# Minibinder design review: a Lactobacillus plantarum transcription regulator

The target is a transcription regulator from Lactobacillus plantarum JDM1.

Target sequence: MTKVKWYAGGQERAQVAVGLLVELVKNLIAPNERPLQELLAKYYQELVAQKSGSNLYVFDRMELAVSQCMRTNGIVLNEENRQRMTDLLALSHVYYGR

Starting binder: PPPPEPSPELLEAFARLLLFGAAYRRGEVPAPTEAQRAEFRRILAEARRHGLPMPDGFQDFMREVLERAR

Predicted starting complex, target first:
């Protein structure tokens, strides 16, 4: 269980997610990682577009899409990107009962 | 009062900056032309006016793309 914190809801989560997404897009440099990079940039766009709305739906969809993308393209992340991805996907499990 | 809501066009353009930078870093696109740089700077200025998130990593990345130093 990776319940990290609770407060103002989606804005804090989105800010953390945006930072992780930027670092992942910057550092996914292998050719077979390109589909993942483009997928993450799409979620970046969605999160940047949201100011204060619910974004749990985005994180749930992202988790499923990322898993499928990595499987389909044979992507094995290096340690730094694996940790970033783990932190990013854990945000979908920061559930506040709301 | 809260800042005006950004247009869908601005949001798409803002996301494209990140993707362009990634393609440039991979060597898949050439360095941006002067016209492209001017457009990118305009998009960034507009995004800043709307308070779109620009974490330090994003800002450093855009500086890398917009400046000719590598």
């Amino acid at each position: 269980m990776t319940k990290v914190k609770w407060y103002a809801g989606g804005q804090e989560r989105a800010q953390v997610a945006v930072g992780l997404l930027v670092e992942l897009v910057k550092n996914l440099i292998a050719p077979n990682e390109r589909p993942l990079q483009e997928l993450l940039a799409k979620y970046y766009q969605e999160l940047v577009a949201q100011k204060s709305g619910s974004n749990l739906y985005v994180f749930d969809r992202m988790e499923l899409a990322v898993s499928q993308c990595m499987r389909t393209n044979g992507i094995v992340l290096n340690e730094e990107n694996r940790q970033r991805m783990t932190d990013l996907l854990a945000l979908s499990h920061v559930y506040y009962g709301r | 009062p809260p800042p005006p809501e950004p247009s869908p066009e601005l949001l798409e353009a803002f996301a494209r900056l990140l993707l362009f930078g990634a393609a440039y870093r991979r060597g898949e696109v050439p360095a941006p032309t002067e016209a492209q740089r001017a457009e990118f700077r305009r998009i960034l200025a507009e995004a800043r006016r709307h308070g779109l998130p620009m974490p330090d990593g994003f800002q450093d990345f855009m500086r890398e793309v917009l400046e000719r130093a590598r």

All structures and outcomes here are computed predictions that no measurement has confirmed.

## R26→D

Binder R26, in helix 1, rests against target I29, hydrogen-bonds to Q37 and lies near the positive charge of R34. Aspartate here is expected to reduce affinity sharply. The model finds no reliable bound position for this variant. An acid might seem a better neighbour for target R34, but it is probably too short to replace arginine's other contacts.

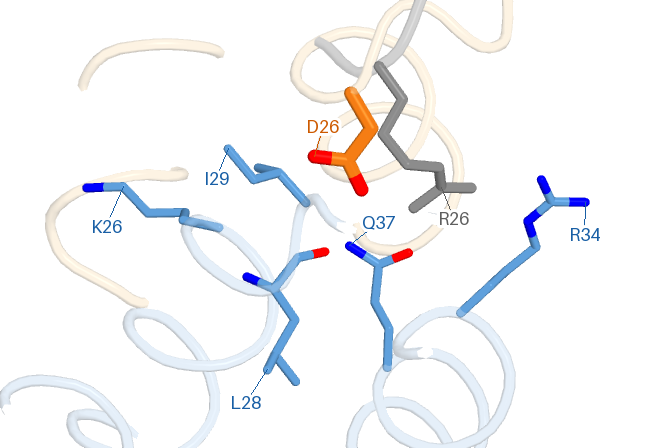
R26→D overlaid on the earlier pose, with the old side chain gray, the new one orange and target K26, L28, I29, R34 and Q37 blue. Throughout, dashed lines are the polar contacts of just the one model drawn; a bond that most other predictions lack is treated as absent in the text.

## P53→V

Valine replaces binder P53, a loop residue lying against target V18 and V48. The change is expected to enhance affinity, and this variant becomes the best design so far. V53 keeps both contacts, adds target Q15 and Q50, and forms a backbone-to-backbone hydrogen bond with V48. Proline has no backbone NH to donate, so supplying one may explain the gain.

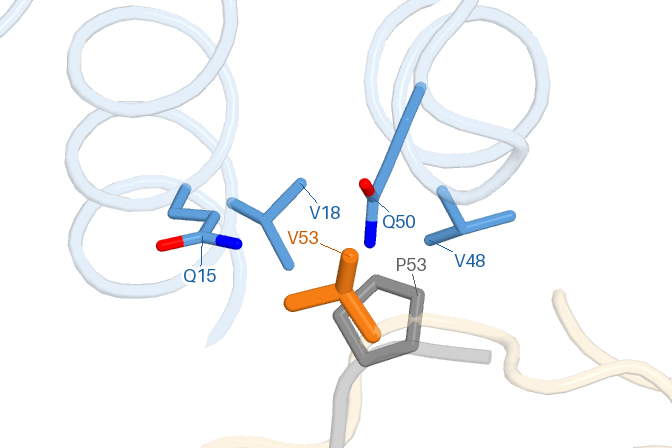
P53→V with target Q15, V18, V48 and Q50.

## A22→F

Binder A22, in helix 1, only grazes target V25 and Q37. With phenylalanine there, predicted affinity falls steeply. No dependable complex emerges, which suggests that the space around the alanine is too tight for a ring.

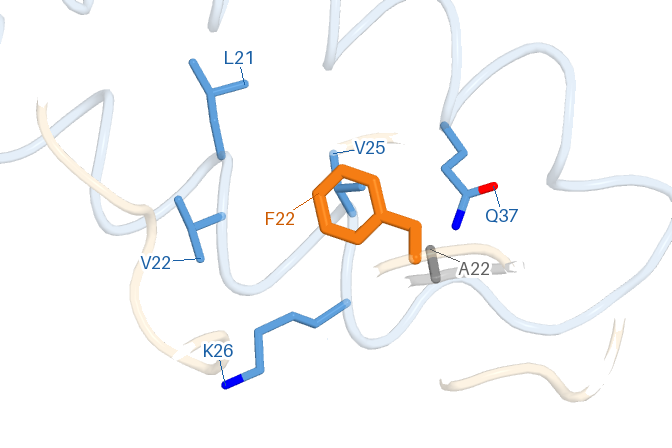
A22→F overlaid on the earlier pose, with target V22, V25, K26 and Q37.

## L19→W

Tryptophan takes the place of binder L19, which meets target A41 from helix 1. This is expected to reduce affinity greatly. The binder's placement becomes uncertain, perhaps because the broad indole holds the helix away from the target.

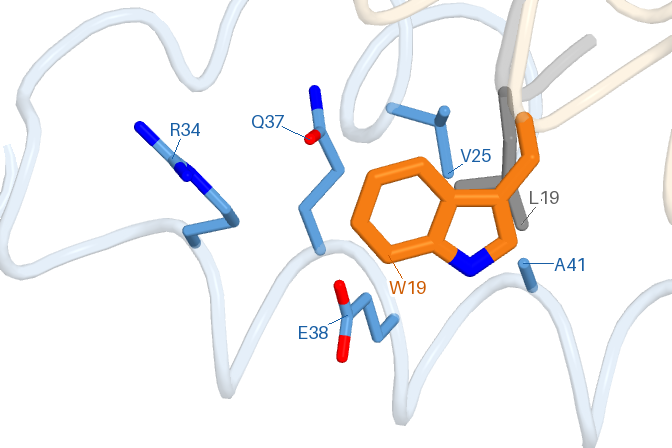
L19→W overlaid on the earlier pose, with target Q37, E38 and A41.

## L11→V

Binder L11, early in helix 1 and touching target Q45, is shortened to valine. Expected affinity is about the same, and leucine stays. V11 reaches target Q45 and A49, while binder F14 loses contact with target Y44 and binder R25 moves away from the like charge of target K26. These shifts may offset one another.

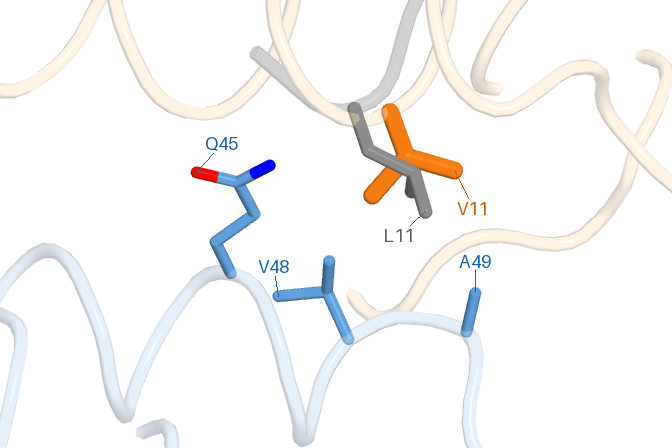
L11→V with target Q45, V48 and A49.

## L52→R

Binder L52, in the loop, covers target V48 and A49. An arginine replacement is expected to reduce affinity by a wide margin. R52 touches target Q15 and hydrogen-bonds to the backbone of V48 and Q50. Binder L11 and L19 also gain contacts, but binder V53 loses target Q15 and V18, and binder F14 loses target V48. The new bonds apparently cannot repay the disturbed packing.

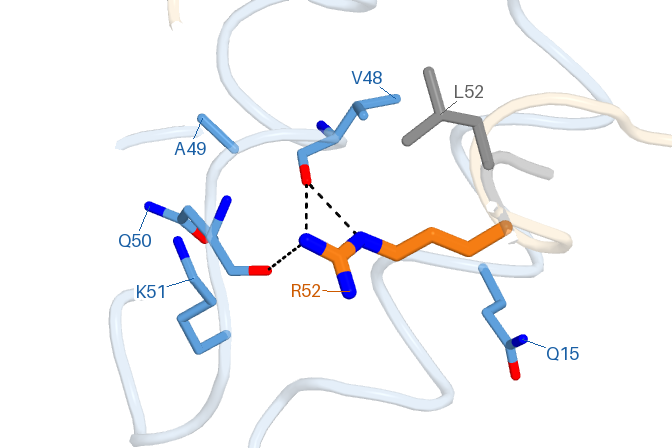
L52→R with target Q15, V48, A49 and Q50, the old binder overlaid on the new pose.

## R26→I

Isoleucine replaces binder R26, the neighbour of target I29, R34 and Q37. A large loss of affinity is predicted, and the model cannot settle on a binding arrangement. Isoleucine could suit target I29 but cannot hydrogen-bond to Q37 through its side chain. Together with the aspartate result, this suggests that arginine's reach and polar tip matter more than nearby charge repulsion.

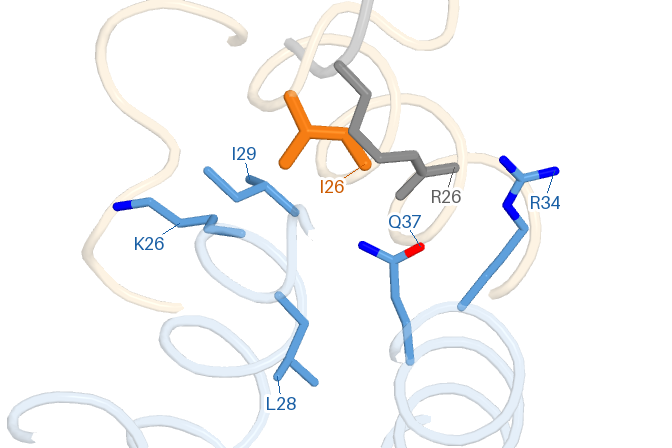
R26→I overlaid on the earlier pose, with target I29, R34 and Q37.

## L52→F

Binder L52, lying over target V48 and A49, becomes phenylalanine. This is expected to leave affinity essentially unchanged, so leucine is retained. The ring keeps both contacts, and binder L19 picks up target Q37. Either hydrophobic side chain seems able to cover this patch.

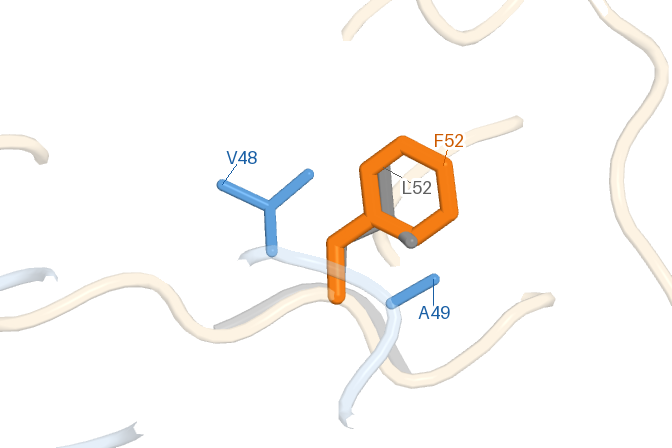
L52→F with target V48 and A49.

## L19→A

Binder L19, in contact with target A41, is trimmed to alanine. The replacement is expected to reduce affinity severely. It yields no trustworthy bound structure, possibly because a methyl group leaves a gap. Since tryptophan also fares badly, the site appears to favor an intermediate size.

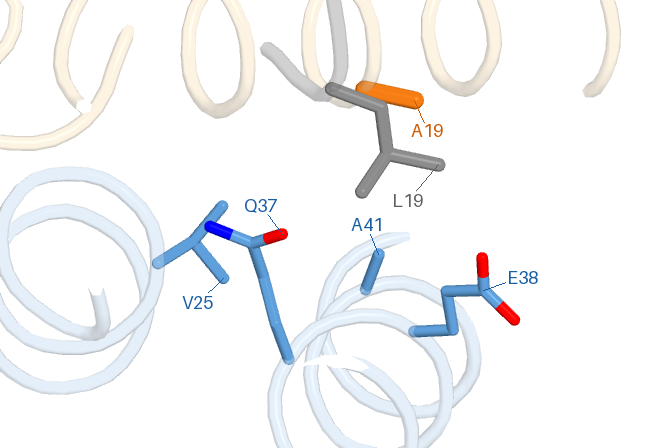
L19→A overlaid on the earlier pose, with target V25, Q37, E38 and A41.

## A15→E + F61→E

Glutamate replaces both binder A15, which faces target Y44 and Q45 from helix 1, and binder F61, which leans on target K26 from helix 3. Predicted affinity drops heavily, and the docking is unresolved. Burying a charge at position 15 or removing the ring at 61 could each be costly, but this variant cannot separate them.

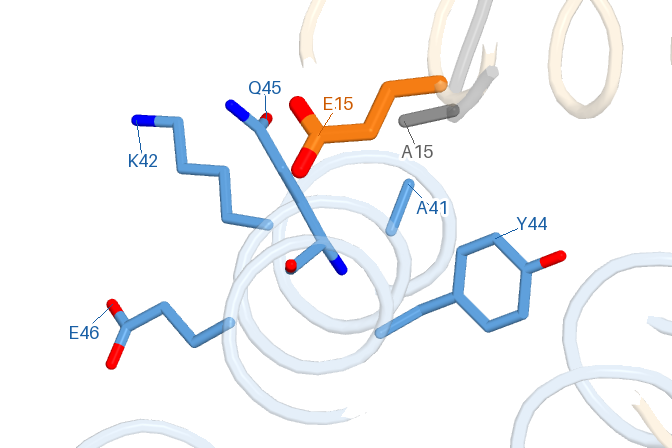
A15→E overlaid on the earlier pose, with target A41, Y44 and Q45.

## A22→T

Threonine replaces binder A22, which brushes target V25 and Q37. It is expected to reduce affinity strongly, and the model cannot place the binder with any certainty. As with phenylalanine, crowding is a plausible cause, and threonine's branched side chain is also less suited to a helix.

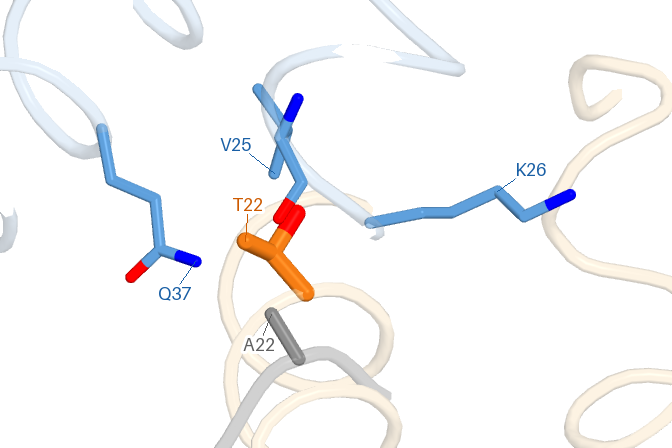
A22→T overlaid on the earlier pose, with target V25, K26 and Q37.

## L52→M

Binder L52, against target V48 and A49, changes to methionine. The variant is expected to bind less tightly. M52 keeps target V48 but loses A49, although binder L19 gains target Q37. Covering both V48 and A49 may be what sets leucine and phenylalanine apart from methionine and arginine.

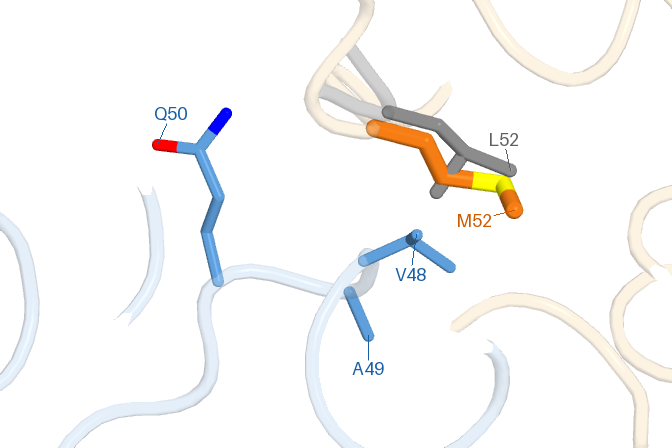
L52→M with target V48, A49 and Q50.

## F14→Q

Binder F14, in helix 1, sits against target Y44 and V48. Glutamine in its place is expected to enhance affinity, and it joins V53 in the best design so far. Q14 gives up target V48 but still touches Y44 and now hydrogen-bonds to it, while binder L19 gains target Q37. Tyrosine offers a hydroxyl as well as a ring, which probably makes an amide a better partner here.

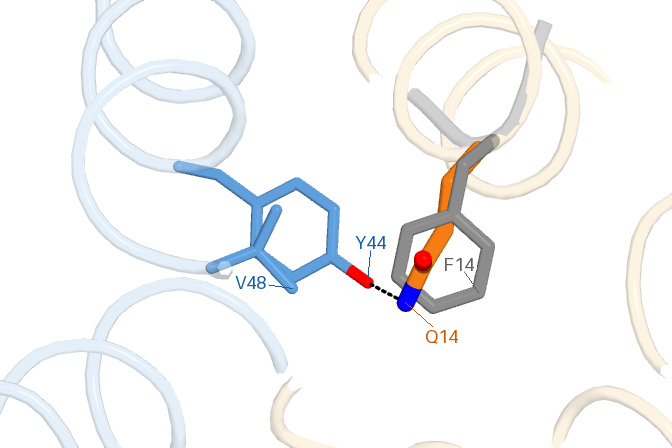
F14→Q with target Y44 and V48.

## L11→Y

Tyrosine replaces binder L11, which now touches target A49. Affinity is predicted to fall. Y11 contacts target V48 and A49, but binder A15 loses target Y44, binder L52 loses target A49, and the backbone bond between binder V53 and target V48 disappears. The large ring seems to win its place at its neighbours' expense.

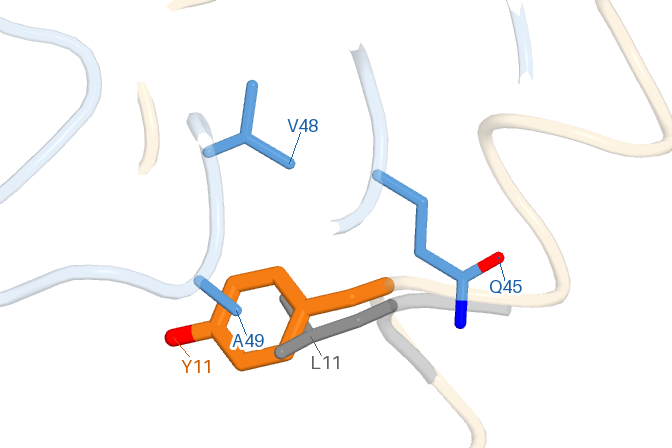
L11→Y with target Q45, V48 and A49, the old binder overlaid on the new pose.

## E28→R + F58→Y

Binder E28, a loop residue forming a salt bridge with target R34, becomes arginine. Binder F58, touching target V22 and Y44 from helix 3, becomes tyrosine. Together they are expected to reduce affinity. Y58 keeps the same partners, whereas R28 puts a positive charge against target R34, and binder R26 loses its packing with target R34 and its bond to Q37. The charge reversal is the likelier cause, though neither replacement is tested alone.

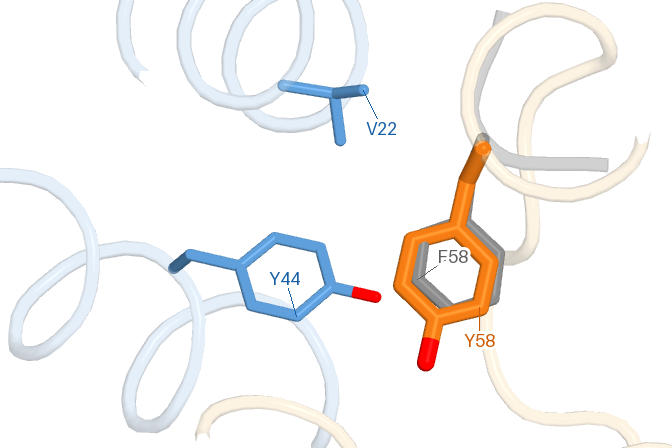
F58→Y with target V22 and Y44.

## Q14→I

Isoleucine replaces binder Q14, which touches and hydrogen-bonds to target Y44. The prediction is weaker binding. I14 still meets the tyrosine but makes no hydrogen bond, and binder A15 loses its own contact with it. This supports the idea that glutamine's advantage lies in its polar group.

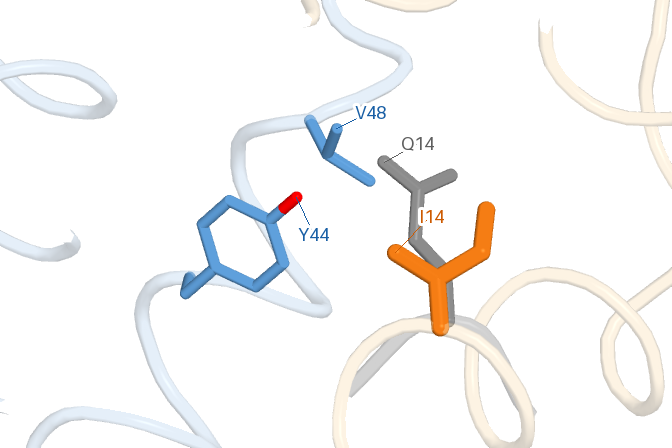
Q14→I with target Y44 and V48.

## A15→T + V53→M

Threonine replaces binder A15, beside target Y44 and Q45. Methionine replaces binder V53, which contacts target Q15, V18 and V48 and bonds to the V48 backbone. The pair is expected to enhance affinity, and both are carried forward.

T15 adds target A41 and a hydrogen bond to Q45. M53 keeps valine's interactions and extends to target A14 and Q50. Elsewhere, binder R25 gains a hydrogen bond to target N27, and the backbone of binder G57 gains one to target K26, while binder L19 and F58 lose target Q37 and Y44 respectively. Fuller packing and added hydrogen bonds probably outweigh those losses, but neither replacement can take the credit alone.

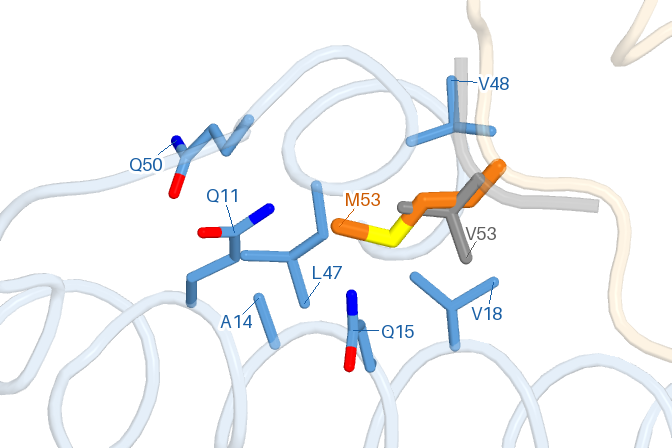
V53→M with target A14, Q15, V18, V48 and Q50.

## R25→I

Binder R25, in helix 1, hydrogen-bonds to target N27 and the backbone of K26. Changing it to isoleucine is expected to reduce affinity. I25 makes no lasting contact, and binder G57 loses its bond to target K26, although binder A22 settles against target V25. This polar site probably needs a long side chain that donates hydrogen bonds.

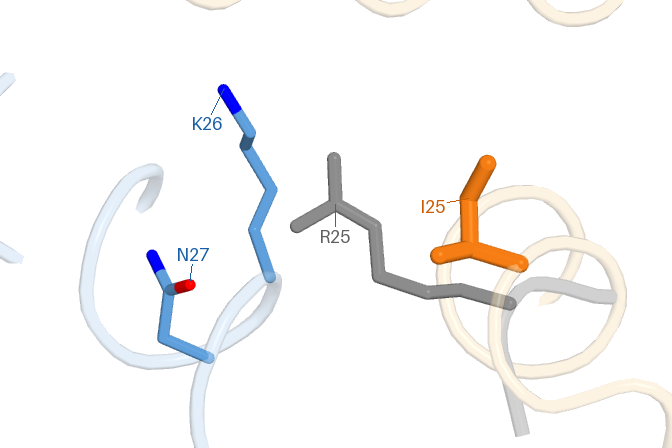
R25→I with target K26 and N27.

## L11→S

Serine replaces binder L11, which by now only skims target Q45, V48 and A49. Little change in affinity is expected, and leucine remains. S11 is just as loosely engaged. Binder E12 gains contact with target Q45, while binder T15 loses its bond to that residue, and binder Q14 and L52 lose their packing with target Y44 and A49 respectively. The contacts do not explain why these losses cost so little.

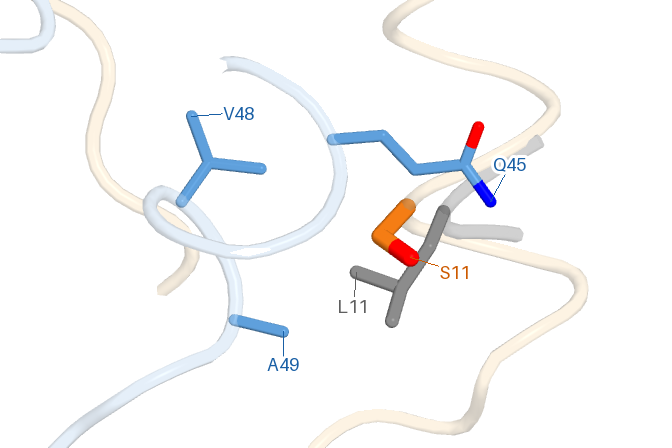
L11→S with target Q45, V48 and A49.

## F14→Q + A15→T + P53→M

The best design overall carries these three replacements, with position 53 reached by way of valine. Together they are expected to enhance affinity greatly over the starting binder, and the interface is modelled with confidence.

Final binder: PPPPEPSPELLEAQTRLLLFGAAYRRGEVPAPTEAQRAEFRRILAEARRHGLMMPDGFQDFMREVLERAR

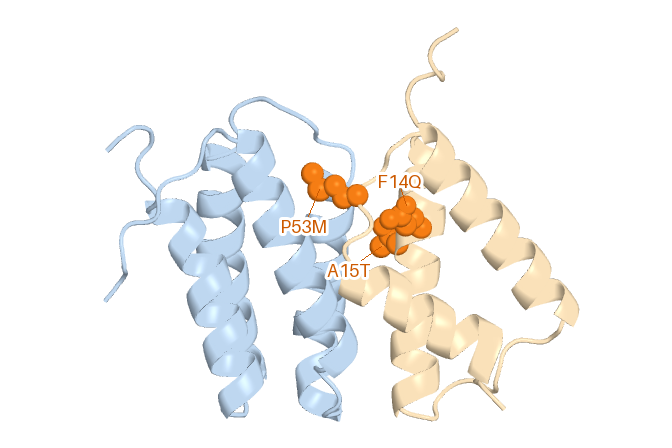
The final complex, with the target pale blue, the binder pale orange and the side chains from F14→Q + A15→T + P53→M as orange spheres.

## What this target wants from a binder

Along binder helix 1, the predictions favor a closely fitted nonpolar centre with hydrogen-bonding residues on either side. Binder L18, never varied, lies against target V22, V25 and Y44. Position 19 does best with a mid-sized leucine and position 22 with a small alanine. On one side, binder Q14 and T15 bond to target Y44 and Q45. On the other, the long binder arginines R25 and R26 bond to target K26, N27 and Q37.

In the binder's loops, they favor leucine or phenylalanine at 52 to cover target V48 and A49, and a hydrophobic residue at 53 with a backbone NH available for target V48. Methionine serves there, though its benefit is seen only together with T15. Binder E28, opposite target R34, and the helix 3 rings F58 and F61, against target V22 and K26, look worth keeping, although that evidence also comes from paired replacements.

The predictions argue against enlarging binder residue 22, making 19 much larger or smaller, shortening the arginines at 25 and 26, returning 14 to a nonpolar side chain, or putting arginine or methionine at 52. Position 11 tolerates smaller residues, but a bulky ring there is expected to reduce affinity.